# Substitutions in an antibody Fv against a bacterial Rrf2 family regulator

The starting design is an antibody Fv that sits across a helical face of a bacterial Rrf2 family transcriptional regulator and reaches onto the neighbouring strands and loop. All structures and binding outcomes here are computed, and none has been tested experimentally.

Target sequence: MNTSSRFTVGIHILTLLAYGGGEAMTSEYMAGSVNTNPVVIRRLLSLLRAARLVTSQGGPGGGWQLARPARGITLRDVYLATEGNTLFPMHPNAPNPRCPVGSTIQSALSGHFDDARHALEQQLGQTTIADLVQEVKTQPR

Starting Fv: VH: QVQLQESGPGLVKPSETLSLTCAVSGYSVSDLRLAGWIRQPPGKGLEWIGSIFLSEYPDYNPSLKSRVTISVDTSKNQFSLKLSSVTAADTAVYYCAGLPQPDVFFDNWGQGTLVTVSS VL: QSVLTQPPSVSAAPGQKVTISCSGSSSNIGLHIVSWYQQLPGTAPKKLIYDDDERPSGIPDRFSGSKSGTSATLGITGLQTGDEADYYCGTFDDTLGPVFGGGTKLEIK

Structure prediction before any mutation:
């Protein structure tokens, strides 16, 4: 289970970029909406750029924008960009290889943990950034 | 905990393909956020060659893009560099580097291997 | 020449402090986070600063990073002879991807 705010803030960033109609936004402007330091936003923008979800352009009128349409970006895309593949880490130290449980438990669990991760990712794959923009626009204030 | 080790020929003839492998230990190569290559000509600075994001999305230095391939072999827990059509200008120490966590720049570097391009 | 400009060398006495500058543009430092690397003679580079001003575990607090506009600065206080190395800034460029500065040789005299 992920406990990081990187995923949530990443979604917030992409939803802002989509809500704004495609005009470039600065990290300072987005930091104002998220209510955080601009450096936190720049870190997340770097993660999202590496995942090809945003692009940047320097100079006057520059900033950040979506790399592809909001309807083509799922919450799964953001999850992979911000959190990586491991949902439940294994033991910090190798279990005792002379114990029948210790020698087999990680192998026995790996398939079950993969299944849980895939189910999470499948659920997140059903919602797009465009869906969230629509939800924001229709919510009472 | 992540350890990276370069291997491959130290001498390559001009016009041939430079081929290097990075062995990854202490971590699964498929779980590396970034796996990449950086080079350093003798007495000069660092130059990024390319990297692959989540074992799926390669990105290459524009000046090298037409000659570079980076690939991942999950069964051997390795990733590799191929640089085609080499010249003396490609003589450098080649480093593999990896990033196991969400971050922007490489965290773990191999020791480096010198590749000389000479007839 | 790199798109990130560093002085070729700096020098100071043991116990003193130095700063190393890294000048870029709105297409790199102005939009993207900066890292710093230390390369001791004959060794691979080691990450010294990330996210503009953060230190990895094991890096002492006499190393510091800062960023303003399109420029970044590495500060080193309490200089020791073991700090003699090459120092590189690194960031992302909108056109070139990951880029490094030309490097700064720190000499302890």
């Amino acid at each position: 289970m992920n406990t990081s705010s990187r995923f949530t803030v990443g979604i917030h960033i992409l939803t802002l970029l989509a809500y704004g109609g495609g005009e470039a936004m600065t990290s300072e402007y987005m930091a104002g909406s998220v209510n955080t330091n601009p450096v936190v936003i720049r870190r997340l923008l770097s993660l999202l750029r590496a995942a090809r979800l945003v692009t940047s352009q320097g100079g006057p009128g520059g900033g950040w924008q979506l790399a592809r349409p909001a309807r083509g970006i799922t919450l799964r895309d953001v999850y992979l960009a911000t959190e990586g593949n491991t949902l439940f880490p294994m033991h910090p130290n190798a279990p005792n290889p002379r114990c029948p449980v210790g020698s087999t438990i990680q192998s026995a669990l790996s398939g079950h943990f993969d299944d849980a991760r895939h189910a999470l990712e499948q659920q997140l794959g059903q919602t797009t950034i465009a869906d969230l923009v629509q939800e924001v626009k229709t919510q009472p204030r | 905990q992540v350890q990276l080790q370069e291997s491959g020929p130290g001498l390559v003839k001009p016009s041939e393909t430079l081929s290097l492998t990075c062995a990854v230990s202490g971590y699964s190569v498929s779980d590396l956020r970034l796996a990449g290559w950086i080079r350093q000509p003798p007495g000069k600075g660092l130059e990024w060659i390319g990297s692959i994001f989540l074992s799926e999305y390669p990105d290459y230095n524009p000046s090298l893009k037409s000659r570079v391939t980076i690939s991942v072999d999950t069964s051997k827990n390795q990733f590799s560099l191929k640089l085609s059509s080499v010249t003396a200008a490609d003589t450098a120490v080649y480093y593999c580097a990896g990033l196991p966590q969400p971050d922007v720049f490489f965290d773990n570097w191999g020791q480096g291997t010198l590749v000389t391009v000479s007839s | 020449q790199s798109v990130l400009t560093q002085p070729p060398s700096v020098s100071a006495a043991p116990g003193q402090k130095v700063t190393i500058s890294c000048s870029g543009s709105s297409s790199n430092i102005g939009l993207h986070i900066v890292s710093w690397y230390q390369q001791l003679p004959g060794t691979a580079p080691k990450k010294l600063i990330y996210d503009d001003d953060e230190r990895p575990s094991g890096i002492p607090d006499r190393f510091s990073g800062s960023k303003s506009g399109t420029s970044a600065t590495l500060g080193i206080t309490g200089l020791q002879t073991g700090d003699e190395a090459d120092y590189y800034c690194g960031t992302f460029d909108d056109t070139l991807g990951p880029v490094f500065g030309g490097g700064t040789k720190l000499e302890i005299k």

Numbering runs sequentially along each chain, without an antibody scheme. Heavy Pro102 and Val104, in CDR-H3, rest on target Leu47 and Ser46, while CDR-H2 covers target Ala50 to Arg52. Heavy Arg33 hydrogen-bonds to the target backbone at Leu47 and Ala81. Light Asp51 forms a salt bridge with target Arg43, and CDR-L1 and CDR-L3 meet target Arg42, Arg49, Trp64 and the stretch from Ser56 to Gly59.

## Heavy Pro102 to Leu; light Ile33 to Leu, Phe92 to Arg

Predicted affinity rises, and this variant becomes the parent sequence. Heavy Leu102 touches target Arg6 where proline touched Leu47, and light Leu33 extends its packing from target Arg42 to include Arg43. Light Arg92 stays against target Arg49 despite their like charges. Better packing may outweigh that repulsion, but no single substitution can be credited.

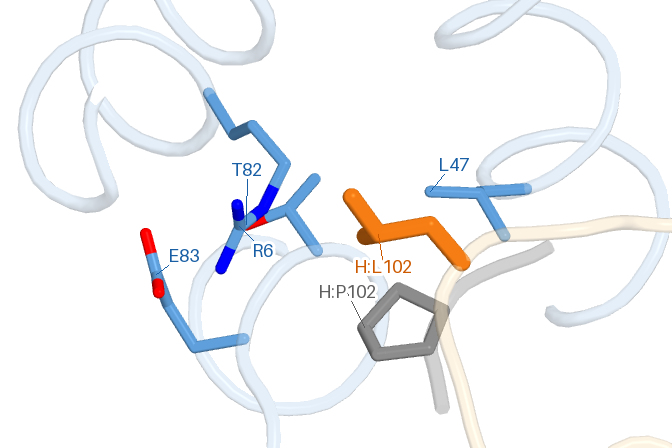
Heavy Pro102 to Leu near target Arg6 and Leu47, with the old side chain gray, the new orange and target residues blue. These views use one predicted model apiece and draw its polar contacts as dashes; a bond that most other predictions lack is treated as absent in the text.

## Light His32 to Tyr, Asp52 to Met, Arg92 to Gln, Asp94 to Phe

Predicted affinity falls steeply, and the Fv cannot be placed reliably. In the parent, light Asp94 hydrogen-bonds to target Ser56 and the Gly58 backbone, which a phenylalanine side chain cannot do. Tyrosine may also fit poorly where light His32 meets target Trp64.

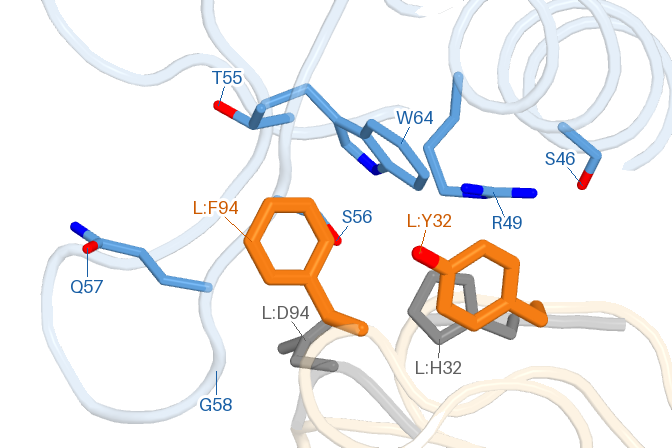
Light Asp94 to Phe and His32 to Tyr, overlaid on the parent pose near target Ser56, Gly58 and Trp64.

## Heavy Asp31 to Asn, Tyr57 to Phe, Val104 to Trp; light Asp51 to Leu

This variant is predicted to bind far more weakly, with no dependable pose. Leucine cannot keep the salt bridge from light Asp51 to target Arg43, and heavy Trp104 may be too bulky against target Ser46 and Leu47.

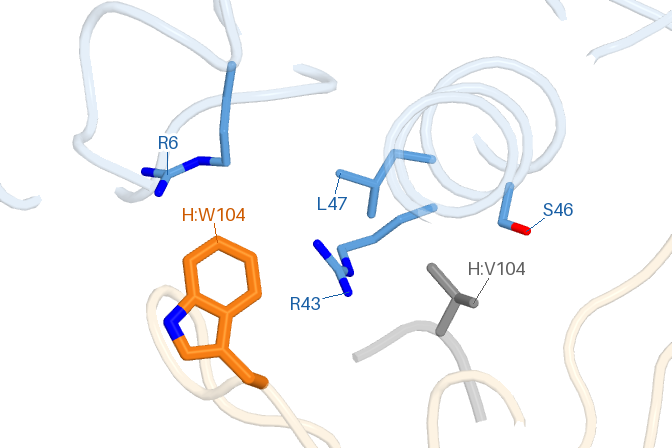
Heavy Val104 to Trp, overlaid on the parent pose near target Ser46 and Leu47.

## Light Leu31 to Tyr, Arg92 to Leu

The pair comes out behind in the prediction. Light Tyr31 spreads beyond target Gln57 onto Gly58, Gly63 and Trp64, but light Leu92 hardly reaches target Arg49. CDR-H2 gains some contacts, while heavy Tyr57 leaves target Ala51 and Arg52. The added coverage apparently fails to repay the losses.

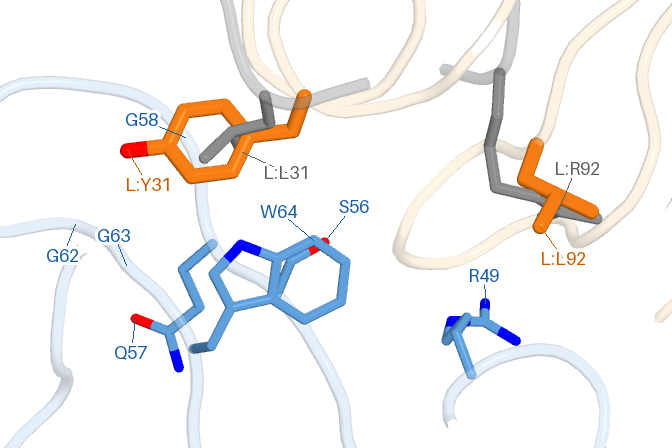
Light Leu31 to Tyr and Arg92 to Leu near target Arg49, Gln57 and Trp64.

## Heavy Arg33 to Lys, Tyr57 to Asn; light Ser26 to Ala, Asp94 to Tyr

Predicted affinity is much lower, and the binding geometry is uncertain. In the parent, heavy Arg33 bonds to the target backbone at Leu80, Ala81 and Glu83. Lysine keeps the charge but lacks the branched guanidinium suited to bridging them. Both light substitutions also endanger hydrogen bonds to the target's glycine loop.

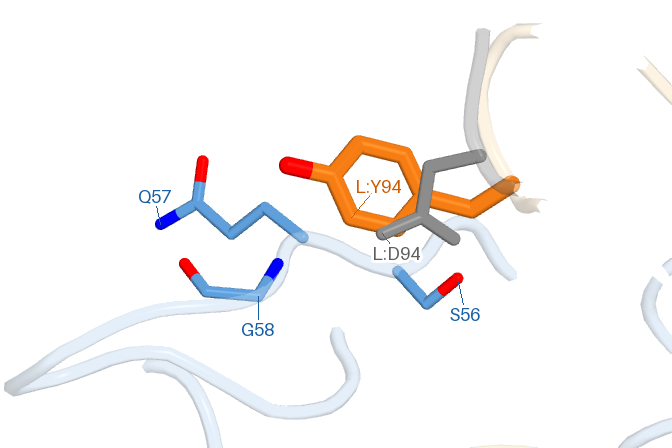
Light Asp94 to Tyr, overlaid on the parent pose near target Ser56, Gln57 and Gly58.

## Heavy Phe53 to Ile, Val104 to Tyr; light Ile29 to Trp, Leu31 to Gln

These substitutions are predicted to impair binding severely, leaving no trustworthy complex to inspect. The heavy Phe53 ring over target Ala50 and Ala51 is gone, and heavy Tyr104 may crowd the helix. Light Ile29 had no stable target contact, so tryptophan there might act through loop shape.

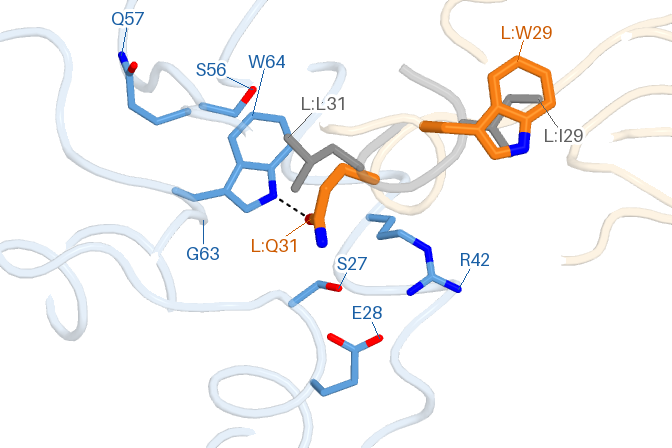
Light Leu31 to Gln and Ile29 to Trp, with target Arg42, Gln57 and Trp64.

## Heavy Arg33 to Tyr, Pro58 to Trp, Leu102 to Phe; light Leu33 to Glu

The variant lands far behind in the prediction, without a settled pose. Tyrosine is unlikely to reproduce the backbone bonds made by heavy Arg33. Light Glu33 could complement target Arg42 and Arg43 in charge, but any such benefit is hidden here.

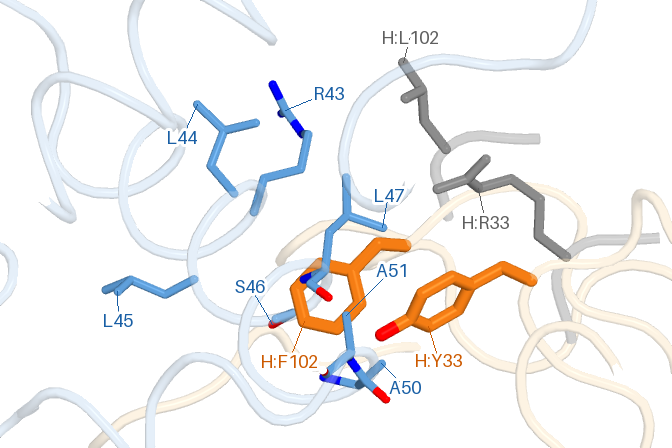
Heavy Leu102 to Phe and Arg33 to Tyr, overlaid on the parent pose near target Ser46, Leu47 and Ala50.

## Heavy Ala35 to Val, Val104 to Leu

This variant is predicted to bind more tightly, and both substitutions enter the parent sequence. Heavy Leu104 keeps valine's partners, target Ser46 and Leu47, while heavy Val35, like alanine, makes no lasting target contact. Heavy Leu102 picks up target Leu47, although heavy Arg33 loses its bond to target Leu80. A snugger CDR-H3 is plausible, and either substitution could be responsible.

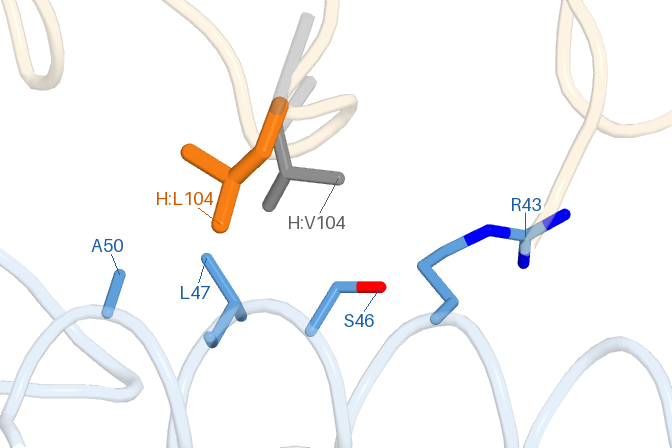
Heavy Val104 to Leu near target Ser46, Leu47 and Ala50.

## Heavy Asp31 to Trp, Leu54 to Tyr, Tyr57 to Ile; light Asp51 to Asn

Predicted affinity drops sharply, and no convincing pose emerges. Asparagine retains the shape of light Asp51 but removes the charge that pairs with target Arg43. The heavy chain also loses its ring against target Ala51 and Arg52, and adds bulk at positions that only grazed the target.

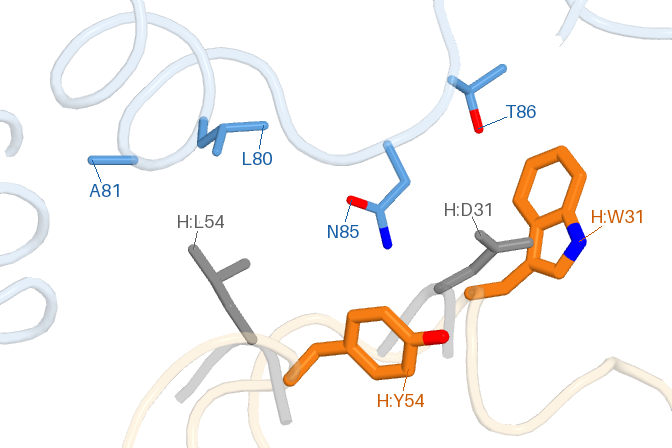
Heavy Asp31 to Trp and Leu54 to Tyr, overlaid on the parent pose near target Leu80, Ala81 and Asn85.

## Heavy Leu54 to Gln; light Ser26 to Asp

Binding is predicted to be much weaker. Heavy Gln54 gains a hydrogen bond to the target Leu80 backbone, whereas light Asp26 loses serine's bond to target Gly59 and simply lies against Gly58 and Gly59. An unpaired carboxylate there may be costly, though the contacts hardly explain so large a fall.

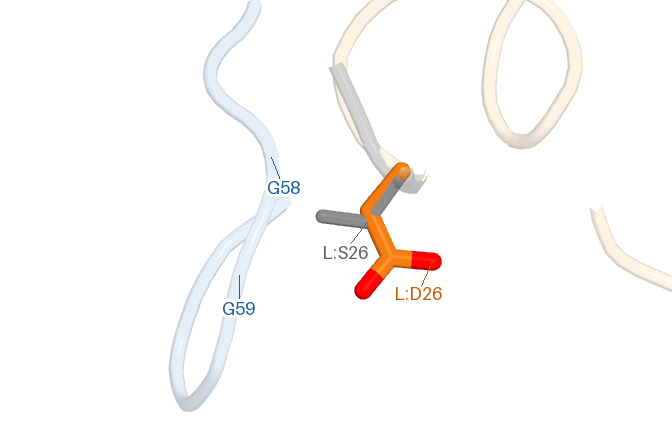
Light Ser26 to Asp near target Gly58 and Gly59.

## Heavy Leu102 to Asn; light Arg92 to Glu

Predicted affinity is far lower, and the Fv has no reliable placement. Glutamate looks attractive opposite target Arg49, but asparagine removes hydrophobic surface that lay against target Arg6 and Leu47. That loss may dominate, though the effects cannot be separated.

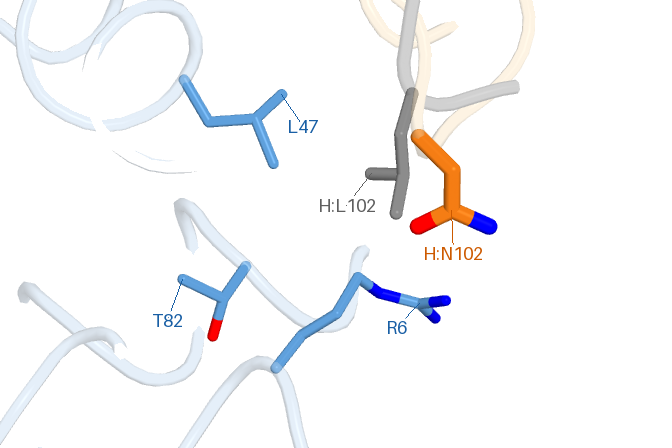
Heavy Leu102 to Asn, overlaid on the parent pose near target Arg6, Leu47 and Thr82.

## Heavy Ser30 to Tyr; light Leu33 to Phe

Together these are predicted to impair binding greatly. The backbone hydrogen bond from heavy Ser30 to target Asn85 gives way to glancing contacts. Light Phe33 adds target Val39 to its packing, and light Lys67 no longer sits close to the like charge of target Arg42. Both look helpful, so the lost bond or steric strain may be responsible.

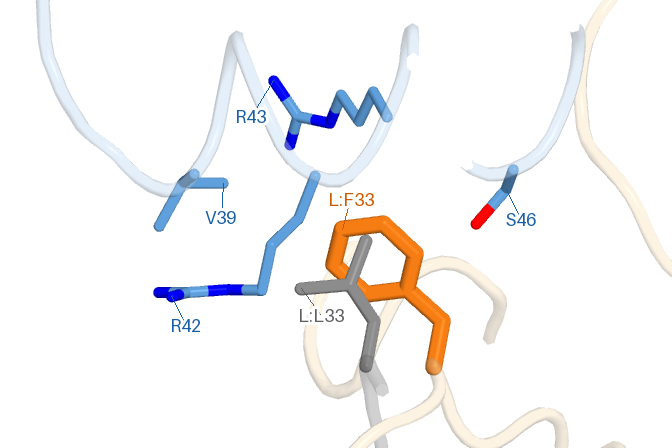
Light Leu33 to Phe near target Val39, Arg42 and Arg43.

## Heavy Pro58 to Ile, Asp59 to Trp, Asp103 to Glu; light Arg92 to Trp

This variant comes out ahead in the prediction and becomes the parent sequence. Heavy Trp59 trades a salt bridge with target Arg49 for packing against target Ala50 and Arg52, plus a hydrogen bond to the Ala50 backbone. Light Trp92 covers target Arg49 without the former charge repulsion. Heavy Ile58 keeps the backbone bond to target Arg52, and heavy Glu103 remains unengaged. Indole rings suit arginine neighbours, so the tryptophans are likely contributors, though neither is tested alone.

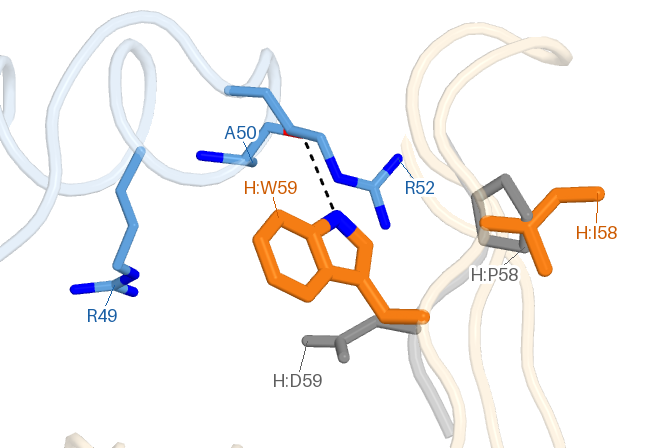
Heavy Asp59 to Trp and Pro58 to Ile near target Arg49, Ala50 and Arg52.

## Heavy Arg33 to Lys; light Leu33 to Ala

Predicted affinity falls a long way, with no clear pose. Lysine again puts the bonds to the target backbone at Leu80, Ala81 and Glu83 at risk. Alanine is probably too short to replace light Leu33 against target Arg42 and Arg43.

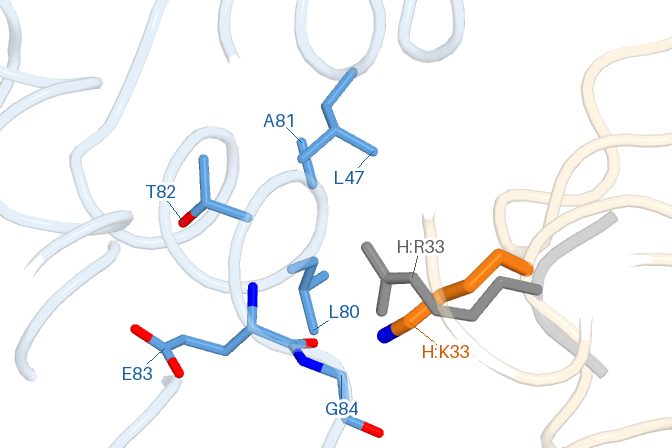
Heavy Arg33 to Lys, overlaid on the parent pose near target Leu80, Ala81 and Glu83.

## Heavy Ile58 to Lys, Trp59 to His; light Asp51 to Leu

The Fv is predicted to bind much more weakly, and its position is unresolved. Histidine offers target Ala50 and Arg52 less surface than tryptophan, lysine brings positive charge near that arginine, and light Leu51 cannot form the salt bridge with target Arg43.

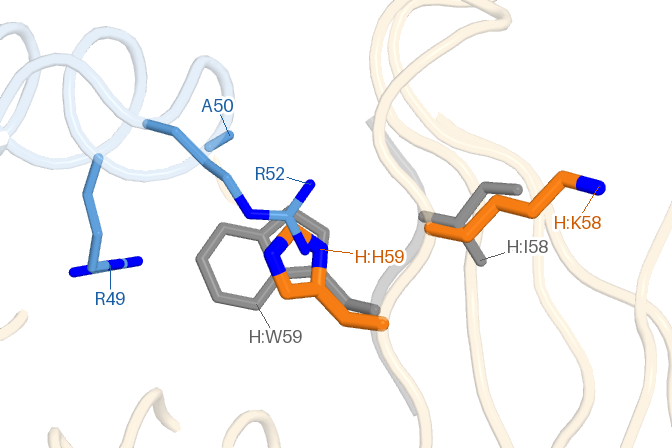
Heavy Trp59 to His and Ile58 to Lys, overlaid on the parent pose near target Ala50 and Arg52.

## Heavy Gln101 to Thr; light Ser26 to Thr, Leu31 to Ser, His32 to Glu

The prediction puts this variant far behind. Light Glu32 gains a salt bridge with target Arg49 but gives up histidine's contacts with target Ser56 and Trp64. Light Thr26 loses the bond to target Gly59, light Ser31 leaves target Gln57, and light Asp94 releases target Ser56. Heavy position 101 makes no steady contact either way. The new ion pair seems poor compensation for this loosened grip.

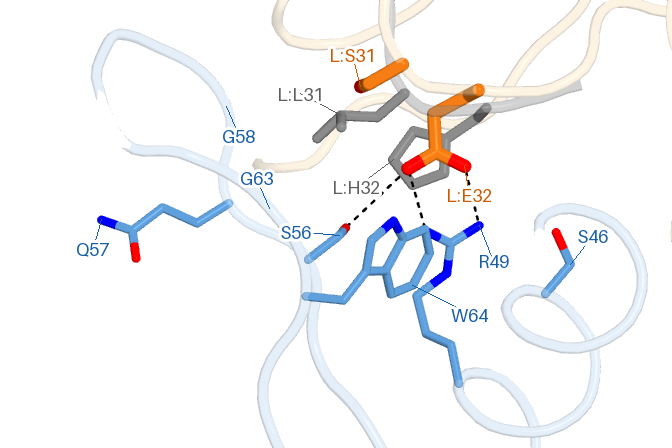
Light His32 to Glu and Leu31 to Ser near target Arg49, Ser56, Gln57 and Trp64.

## The resulting design and what the target favors

The best design, predicted to bind far more tightly than the start, carries heavy Val35, Ile58, Trp59, Leu102, Glu103 and Leu104 with light Leu33 and Trp92.

Final Fv: VH: QVQLQESGPGLVKPSETLSLTCAVSGYSVSDLRLVGWIRQPPGKGLEWIGSIFLSEYIWYNPSLKSRVTISVDTSKNQFSLKLSSVTAADTAVYYCAGLPQLELFFDNWGQGTLVTVSS VL: QSVLTQPPSVSAAPGQKVTISCSGSSSNIGLHLVSWYQQLPGTAPKKLIYDDDERPSGIPDRFSGSKSGTSATLGITGLQTGDEADYYCGTWDDTLGPVFGGGTKLEIK

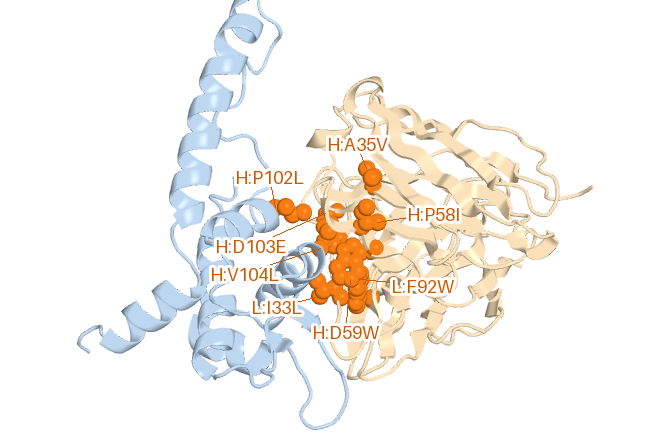
The final complex, with the target pale blue, the binder pale orange and side chains that differ from the start as orange spheres.

On the target helix from Arg42 to Ala51, the predictions favor medium aliphatic side chains, with leucine at heavy 102, heavy 104 and light 33. Around target Arg49 to Arg52 they favor aromatics: heavy Phe53, Tyr57 and Trp59, and light Trp92.

They also favor keeping the polar anchors: heavy Arg33 on the target backbone near Ala81, light Asp51 opposite target Arg43, and light Ser26, His32 and Asp94 along target Ser56 to Gly59.

Variants that replace those anchors, or put aromatics at the leucine positions, fare much worse in prediction, and extra contacts or complementary charges alone do not ensure a gain. Because every variant combines substitutions, these preferences for individual positions remain inferences.